Designing a nanobody against a DUF1048 protein

The target is a DUF1048 domain-containing protein from Actinomycetes. The site on it is mostly helical, with hydrophobic side chains lying alongside acidic ones.

Target sequence, possibly one domain of the full protein: MGVQDIVEGKRQWRAHMARVKALPPDYRIVYKEIQRYVFKVGPVDLLDGSLLSGIIDFFEEGVAAGRGVLELVGDDVAAFCDGLIKDSRT

Starting nanobody: QVQLVESGGGLVQAGGSLRLSCAVSGRTSSIKALGWFRQAPGKEREFVATIWWKYGPTLYADSVKGRFTISRDTAKNMVFLQMNSLKIEDTALYYCAVALEGYTRRLIRPESYNYWGQGTQVTVSS

Structure prediction before any mutation:
Amino acid sequence: MGVQDIVEGKRQWRAHMARVKALPPDYRIVYKEIQRYVFKVGPVDLLDGSLLSGIIDFFEEGVAAGRGVLELVGDDVAAFCDGLIKDSRT
Amino acid sequence: QVQLVESGGGLVQAGGSLRLSCAVSGRTSSIKALGWFRQAPGKEREFVATIWWKYGPTLYADSVKGRFTISRDTAKNMVFLQMNSLKIEDTALYYCAVALEGYTRRLIRPESYNYWGQGTQVTVSS
Repeated sequence: MGVQDIVEGKRQWRAHMARVKALPPDYRIVYKEIQRYVFKVGPVDLLDGSLLSGIIDFFEEGVAAGRGVLELVGDDVAAFCDGLIKDSRT
Repeated sequence: QVQLVESGGGLVQAGGSLRLSCAVSGRTSSIKALGWFRQAPGKEREFVATIWWKYGPTLYADSVKGRFTISRDTAKNMVFLQMNSLKIEDTALYYCAVALEGYTRRLIRPESYNYWGQGTQVTVSS
């Protein structure tokens, strides 16, 4: 893990957060709830970032399709996250 | 190359149910999402549903939301479409399609999908 790996990781995180900031407000609120939940229950998954990156991809598709965020994730954000975490490990 | 084979189509009464299957084979490591599209005679292909392959989130067309459910089994490389409360306007040739990582932007558009199956006919009668 060299200095260039650390610099590239910071660059990718900034690009990811810029995508989050570009989401509509209701999507950003739900994303933050997902992020808090995932940090609480699955820190190993967050080290590679693939789950959160996938959620942004999914949210961007929902925005492009004119969907509300709760149509995508349902009423129970924790249940949505639990399903994603279990599927990502199989 | 990815190959897709749909099955499960048929004739069903309005209000009935059908379950479509899509078997996926070939180079599956780069798959981002699988979608179901449908085409009635004289019409363009219409988005029905898509499922994100690795993590499982789904997106549905308004016309089928609440009636259709897309699912997948990554261990068996299968995608399914459970169709309930079928209507005459659901009559169409149903296609399974694959969108690859790096090539896709809008999963509701047929142009975003790299590989297509041959289709399976669904006919809903009154």

Every structure and every change in binding here comes from computation, not measurement. Residues are numbered sequentially along each chain, without an antibody numbering scheme. Each round modifies the best design so far, called the reference.

At the start, the binder's CDR2 loop sets Trp52 against target Gly54, Tyr55 against target Ser50, Leu51 and Ser88, and Pro57 against target Phe58 and Leu84. CDR3 meets target Glu61 and Ala64, while framework residues Asp62, Lys65 and Arg72 form salt bridges with target Arg67, Glu71 and Asp87, respectively.

Round 1. Should Arg106→Lys and Ile108→Val, both in CDR3, be carried forward?

Result: No; they are predicted to undermine binding. In the reference, Arg106 rests on target Ala64, and Ile108 grazes target Glu61 and Ala65. The substitutions preserve charge and hydrophobic character, yet the variant cannot be placed reliably on the target. Smaller side chains may cover this patch less well, but their effects cannot be separated.

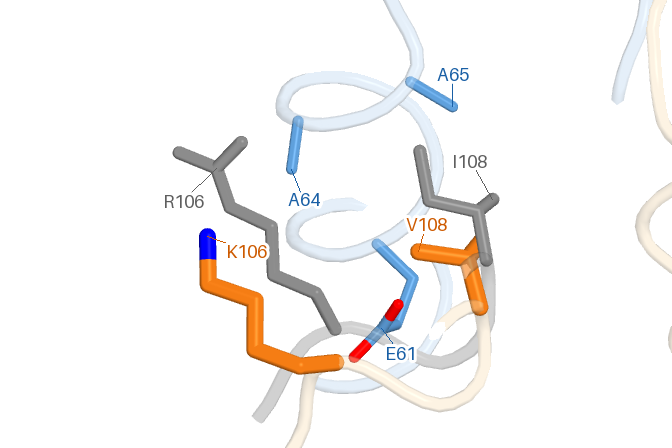
Arg106→Lys and Ile108→Val, with old side chains in gray, new ones in orange, and target Glu61, Ala64 and Ala65 in blue. In every panel, a dashed line is a polar contact in that particular model; the text counts only contacts that most of the models share.

Round 2. Is the Arg106→Gln variant a tighter or a looser binder than the reference?

Result: Neither; predicted affinity is about the same, so the reference stays. Glutamine lies against target Ala64 as arginine does, suggesting that this contact needs no positive charge. Elsewhere, binder Arg72 loses its salt bridge to target Asp87 at no evident net cost.

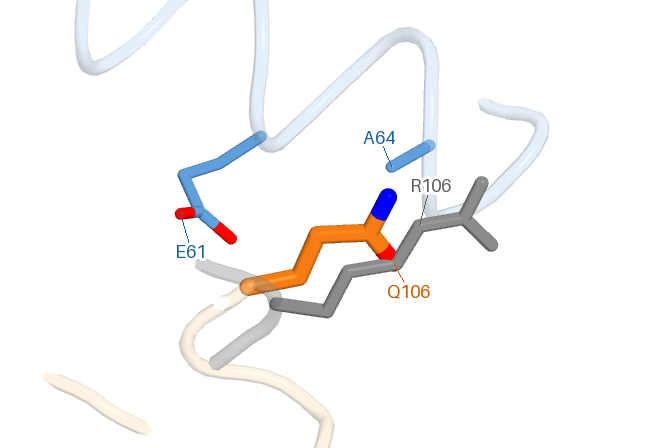
Arg106→Gln beside target Glu61 and Ala64.

Round 3. Is Lys32→Phe in CDR1, together with Arg106→Leu, better, worse or a tie?

Result: Worse, by prediction. Lys32 only brushes target Asp57, and Arg106 leans on target Ala64; with both replaced, no dependable binding arrangement emerges. Trading positive charges for hydrophobic groups may suit this acidic surface poorly, although round 2 argues against the charge at 106 being the sole cause.

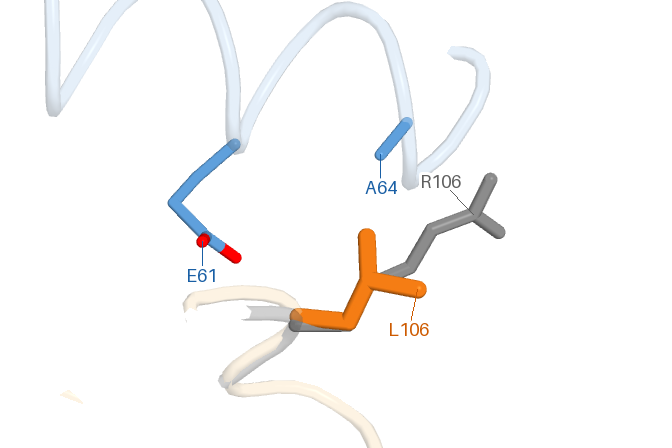
Arg106→Leu, overlaid on the earlier design's pose, with target Glu61 and Ala64.

Round 4. Would binding suffer with Tyr55→Thr in CDR2 and Arg105→Tyr in CDR3?

Result: Yes, binding is expected to suffer. Tyr55 hydrogen-bonds to the side chain and backbone of target Ser50 and touches target Leu51 and Ser88, whereas Arg105 hardly reaches target Glu61. The variant's placement is uncertain. Threonine keeps a hydroxyl but lacks the ring's reach, a plausible cause, though the new Tyr105 may contribute.

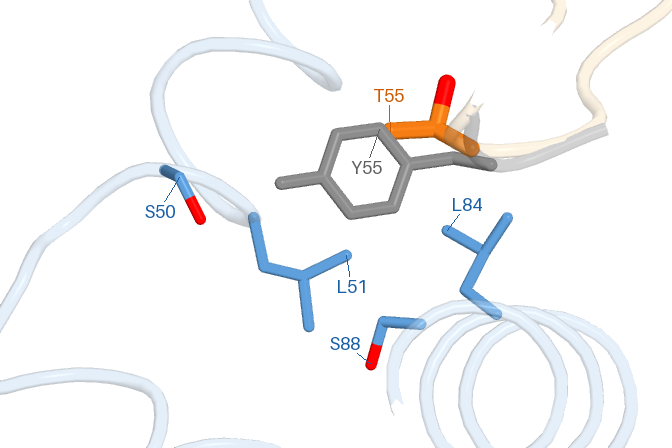
Tyr55→Thr, overlaid on the earlier design's pose, with target Ser50, Leu51, Leu84 and Ser88.

Round 5. Should Arg105→Gly go into the design?

Result: Yes; it is predicted to boost binding, and the variant becomes the reference. Position 105 has only a glancing contact with target Glu61 before and after. Its neighbor Arg106, however, now packs against Glu61, forms a salt bridge with it and hydrogen-bonds to the backbone of target Glu60. Binder Tyr55 loses its bond to the backbone of target Ser50. Glycine's flexibility may let CDR3 present the adjacent arginine more favorably.

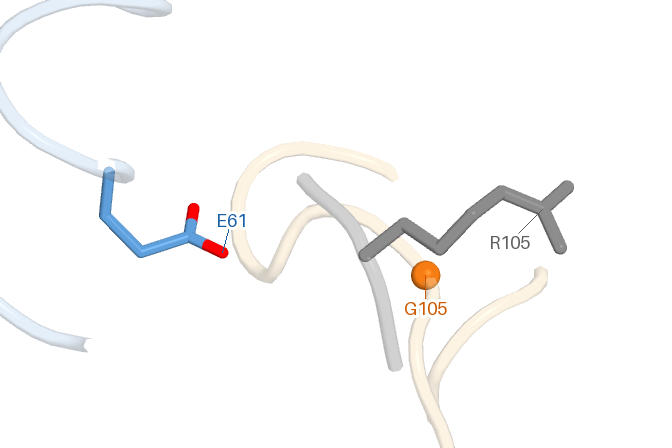
Arg105→Gly near target Glu61.

Round 6. Do Leu34→Val in CDR1 and Pro57→Leu in CDR2 make a tighter or a looser binder?

Result: Tighter, as modelled, and both are kept. Neither residue at 34 makes a lasting target contact. At 57, leucine retains proline's contacts with target Phe58 and Leu84 and also reaches Phe80, while binder Lys54 gives up a hydrogen bond to target Ser50. Fuller coverage of the hydrophobic patch is a likely explanation, though an indirect effect of Val34 remains possible.

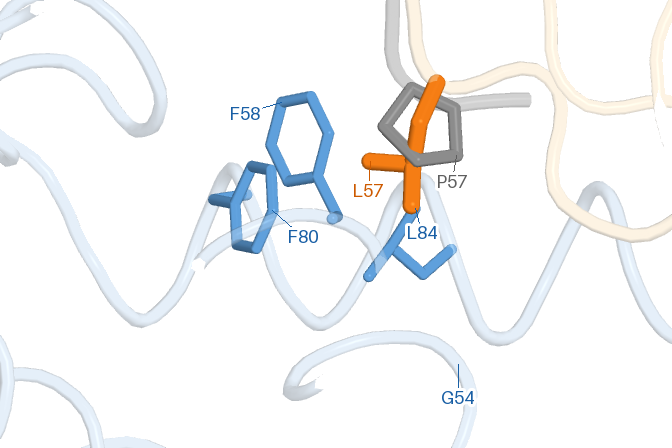
Pro57→Leu among target Gly54, Phe58, Phe80 and Leu84.

Round 7. How does Lys32→Tyr with Trp52→Phe compare: better, worse or a tie?

Result: Better in predicted binding, making this the new reference. Lys32 has no stable target contact by this stage, whereas Tyr32 hydrogen-bonds to target Asp57. In CDR2, Phe52 keeps tryptophan's current contacts with target Phe58 and Glu61 and adds Asp57. Binder Arg106 loses its bond to the backbone of target Glu60. Both new residues engage the same aspartate, and either could account for the gain.

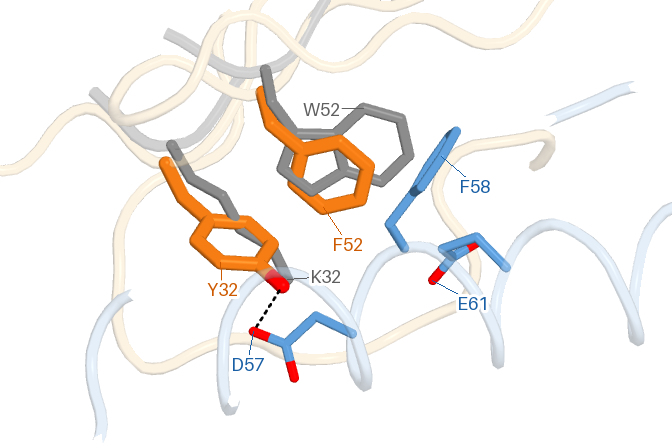
Trp52→Phe and Lys32→Tyr with target Asp57, Phe58 and Glu61.

Round 8. If Tyr55→Lys and, in CDR3, Leu107→Tyr were made, would binding suffer?

Result: Yes, predicted binding suffers badly. In the reference, Tyr55 hydrogen-bonds to target Ser50 and the backbone of target Leu51, and Leu107 holds target Glu61 through packing and a backbone hydrogen bond. The variant yields no trustworthy complex. Lysine lacks a flat packing surface, and tyrosine may be too bulky at 107, so either could be responsible.

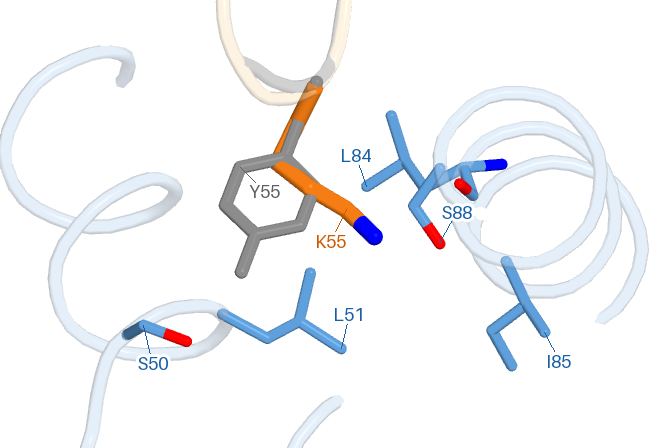
Tyr55→Lys, overlaid on the earlier design's pose, with target Ser50, Leu51, Leu84, Ile85 and Ser88.

Round 9. Should Phe52→Trp and Tyr55→Asp be adopted?

Result: No; they are predicted to weaken binding severely. The reference rings cover target Asp57, Phe58 and Glu61 from position 52, and target Ser50, Leu51 and Ser88 from 55. The variant's contacts cannot be established. Since earlier references accommodate Trp52, suspicion falls on Asp55, which puts a short, charged group by a target leucine, but the pairing leaves that unproven.

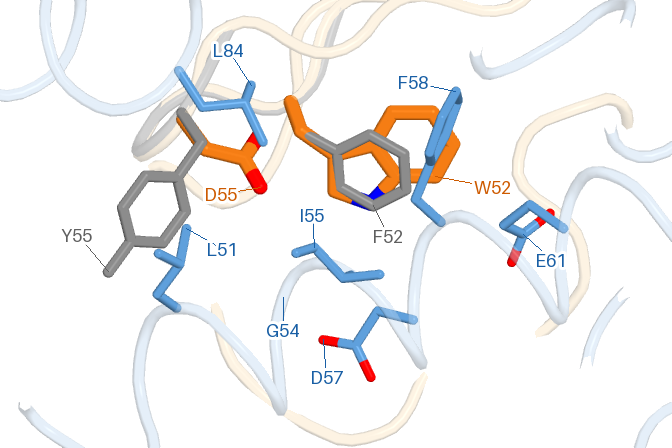
Tyr55→Asp and Phe52→Trp, overlaid on the earlier design's pose, with target Leu51, Gly54, Ile55, Asp57, Phe58, Glu61 and Leu84.

Round 10. Is the nanobody a tighter or a looser binder with Tyr55→Ser and Leu107→Arg?

Result: Far looser, by prediction. Serine is probably too short to reproduce tyrosine's contacts around target Ser50 and Leu51. Arginine could in principle pair with target Glu61, where Leu107 sits, but no well-defined complex supports that idea. The loss cannot be assigned to one substitution.

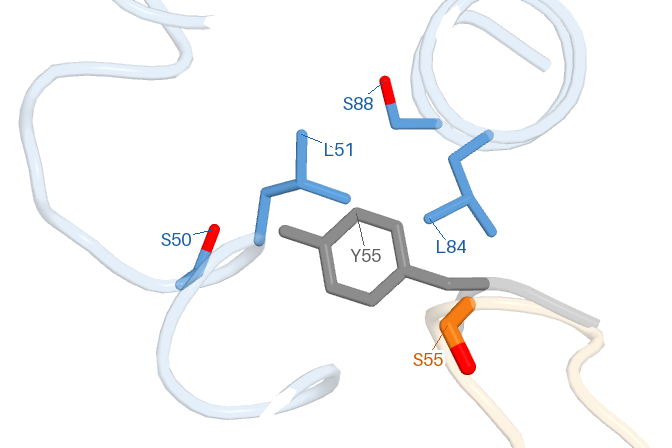
Tyr55→Ser with target Ser50, Leu51, Leu84 and Ser88.

Round 11. Does Leu59→Glu in CDR2 rate as better, worse or a tie?

Result: Much worse in computed binding. Leu59 lies against target Glu61 and Ala65, and the glutamate variant finds no convincing position. A likely reason is that it replaces hydrophobic packing with a negative charge beside an acidic target residue.

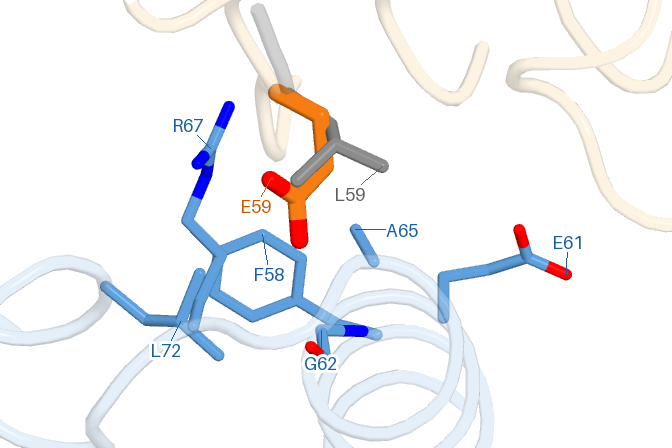
Leu59→Glu with target Phe58, Glu61, Gly62, Ala65, Arg67 and Leu72.

Round 12. Would Tyr32→Phe, along with Thr58→Gly in CDR2, hurt binding?

Result: No, it is expected to hold steady, and the reference is unchanged. Phe32 packs against target Asp57 in place of tyrosine's hydrogen bond, and binder position 58 skims target Phe58 either way. Binder Tyr55 gains contact with target Gly54 and a bond to the backbone of target Ser50. The hydroxyl at 32 may be dispensable, or those gains may offset its loss.

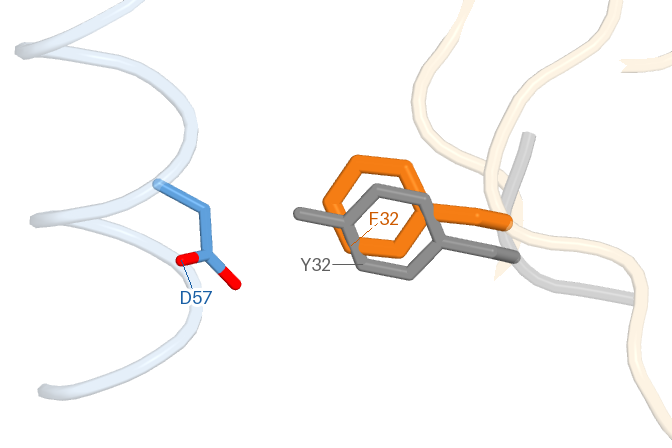
Tyr32→Phe beside target Asp57.

Round 13. Should Phe52→Asn and Arg106→Met be taken forward?

Result: No; modelled binding falls sharply. Methionine preserves arginine's contact with target Ala64. Asn52 still touches target Phe58 but loses Asp57 and Glu61, and binder Tyr32 no longer hydrogen-bonds to Asp57. New contacts from binder Tyr55 and Leu59 do not make up the difference. This points toward the missing ring at 52, without clearing methionine.

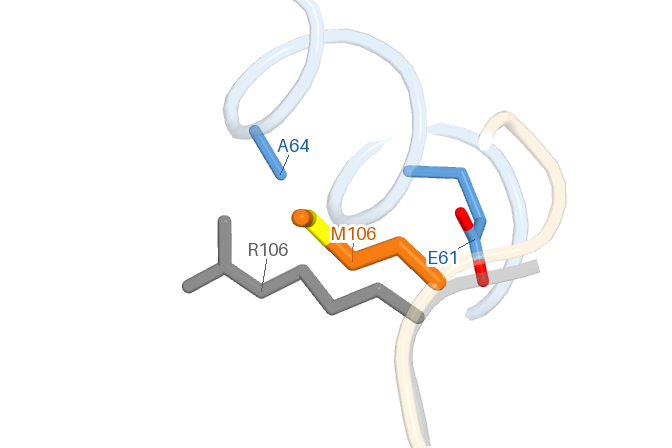
Arg106→Met with target Glu61 and Ala64.

Round 14. Does Leu59→Pro tighten or loosen binding?

Result: It is predicted to loosen it greatly. Leucine's packing on target Glu61 and Ala65 gives way to a complex too uncertain to interpret. Proline has less reach and restricts the backbone, so it may both remove contact and distort this end of CDR2.

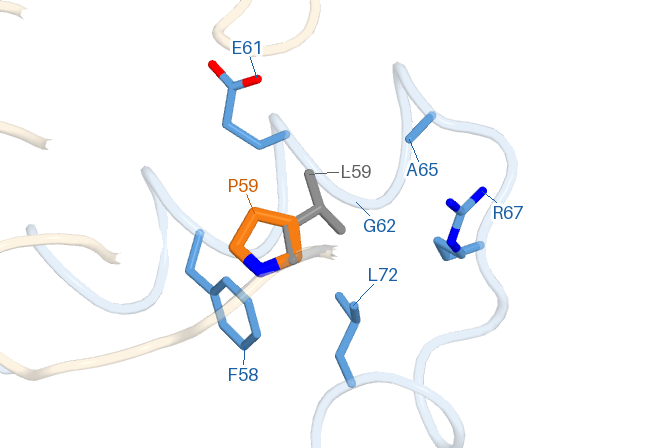
Leu59→Pro, overlaid on the earlier design's pose, with target Phe58, Glu61, Gly62, Ala65, Arg67 and Leu72.

Round 15. Is Leu107→Trp on its own better, worse or a tie?

Result: Far worse, according to the prediction. Tryptophan retains both the packing and the backbone hydrogen bond with target Glu61, so the contacts do not explain the drop. Its bulk may be hard for CDR3 to accommodate.

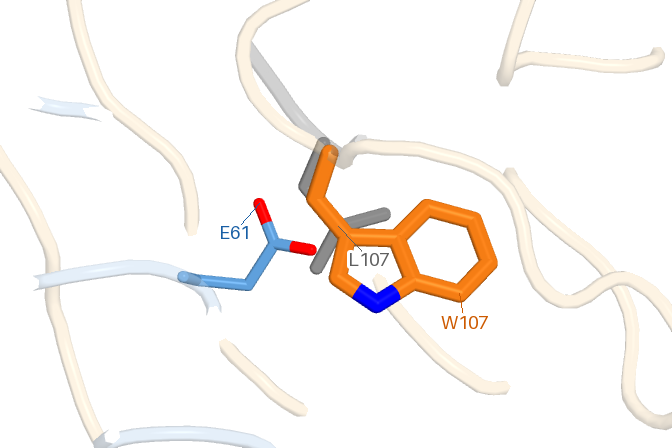
Leu107→Trp beside target Glu61.

Round 16. If Leu57→Trp and Leu59→Val were made, would binding suffer?

Result: No, binding is predicted to improve, and both are kept. Trp57 retains target Phe58, Phe80 and Leu84 and extends to target Leu51, Gly54 and Ile55. Val59 stays on target Glu61 while exchanging Ala65 for Phe58. Binder Arg106 gains a salt bridge with target Glu60. Against that, binder Tyr55 leaves target Ser88, and target Arg67 loses a hydrogen bond with the backbone of binder Tyr60 and sits near the like charge of binder Lys65. The broad indole ring plausibly drives the gain, though it is not tested apart from Val59.

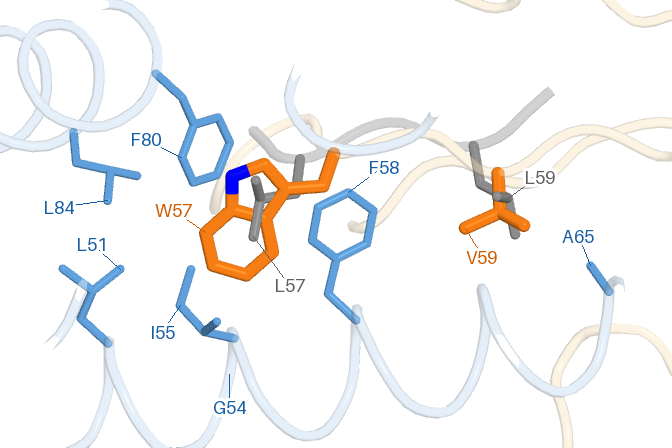
Leu57→Trp and Leu59→Val with target Leu51, Gly54, Ile55, Phe58, Ala65, Phe80 and Leu84.

The best design overall comes from round 16. It carries Lys32→Tyr, Leu34→Val, Trp52→Phe, Pro57→Trp, Leu59→Val and Arg105→Gly. It is predicted to bind far better than the starting nanobody, with a confidently modelled interface.

Final sequence: QVQLVESGGGLVQAGGSLRLSCAVSGRTSSIYAVGWFRQAPGKEREFVATIFWKYGWTVYADSVKGRFTISRDTAKNMVFLQMNSLKIEDTALYYCAVALEGYTGRLIRPESYNYWGQGTQVTVSS

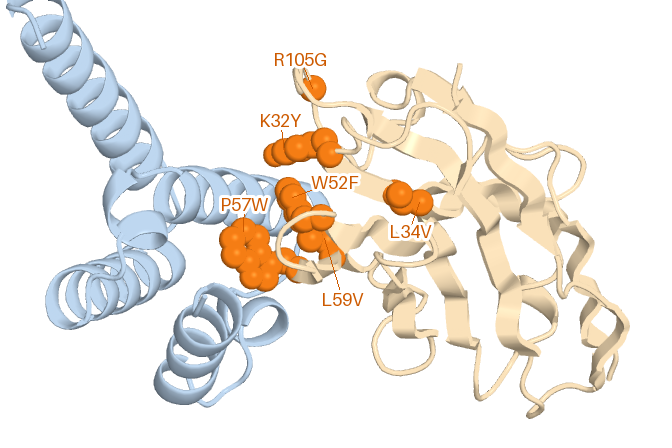
The whole final complex, with the target in pale blue, the binder in pale orange and side chains that differ from the start as orange spheres.

For this target, the predictions favor a hydrophobic, largely aromatic CDR2. That means a large side chain at 57, such as tryptophan, over the patch around target Phe58, Phe80 and Leu84; phenylalanine at 52 against target Asp57, Phe58 and Glu61; and valine or leucine at 59. Tyr55 is worth keeping, although it ends up touching only target Leu51: every variant replacing it fares worse, but each also carries another substitution.

Along the acidic stretch, the predictions favor tyrosine or phenylalanine at 32 beside target Asp57, glycine at 105, and leucine at 107 on target Glu61. Arg106 pairs with target Glu60 and Glu61 in the final model, though glutamine ties with it in the starting design. Binder Ile108 covers target Ala64 and Ala65, and framework Asp62 and Lys65 keep their salt bridges to target Arg67 and Glu71.

The clearest things to avoid are glutamate or proline at 59 and tryptophan at 107, each of which alone causes a large predicted loss. On the weaker evidence of paired substitutions, the predictions also disfavor a small polar residue at 52, hydrophobic replacements at 106, and tyrosine or arginine at 107.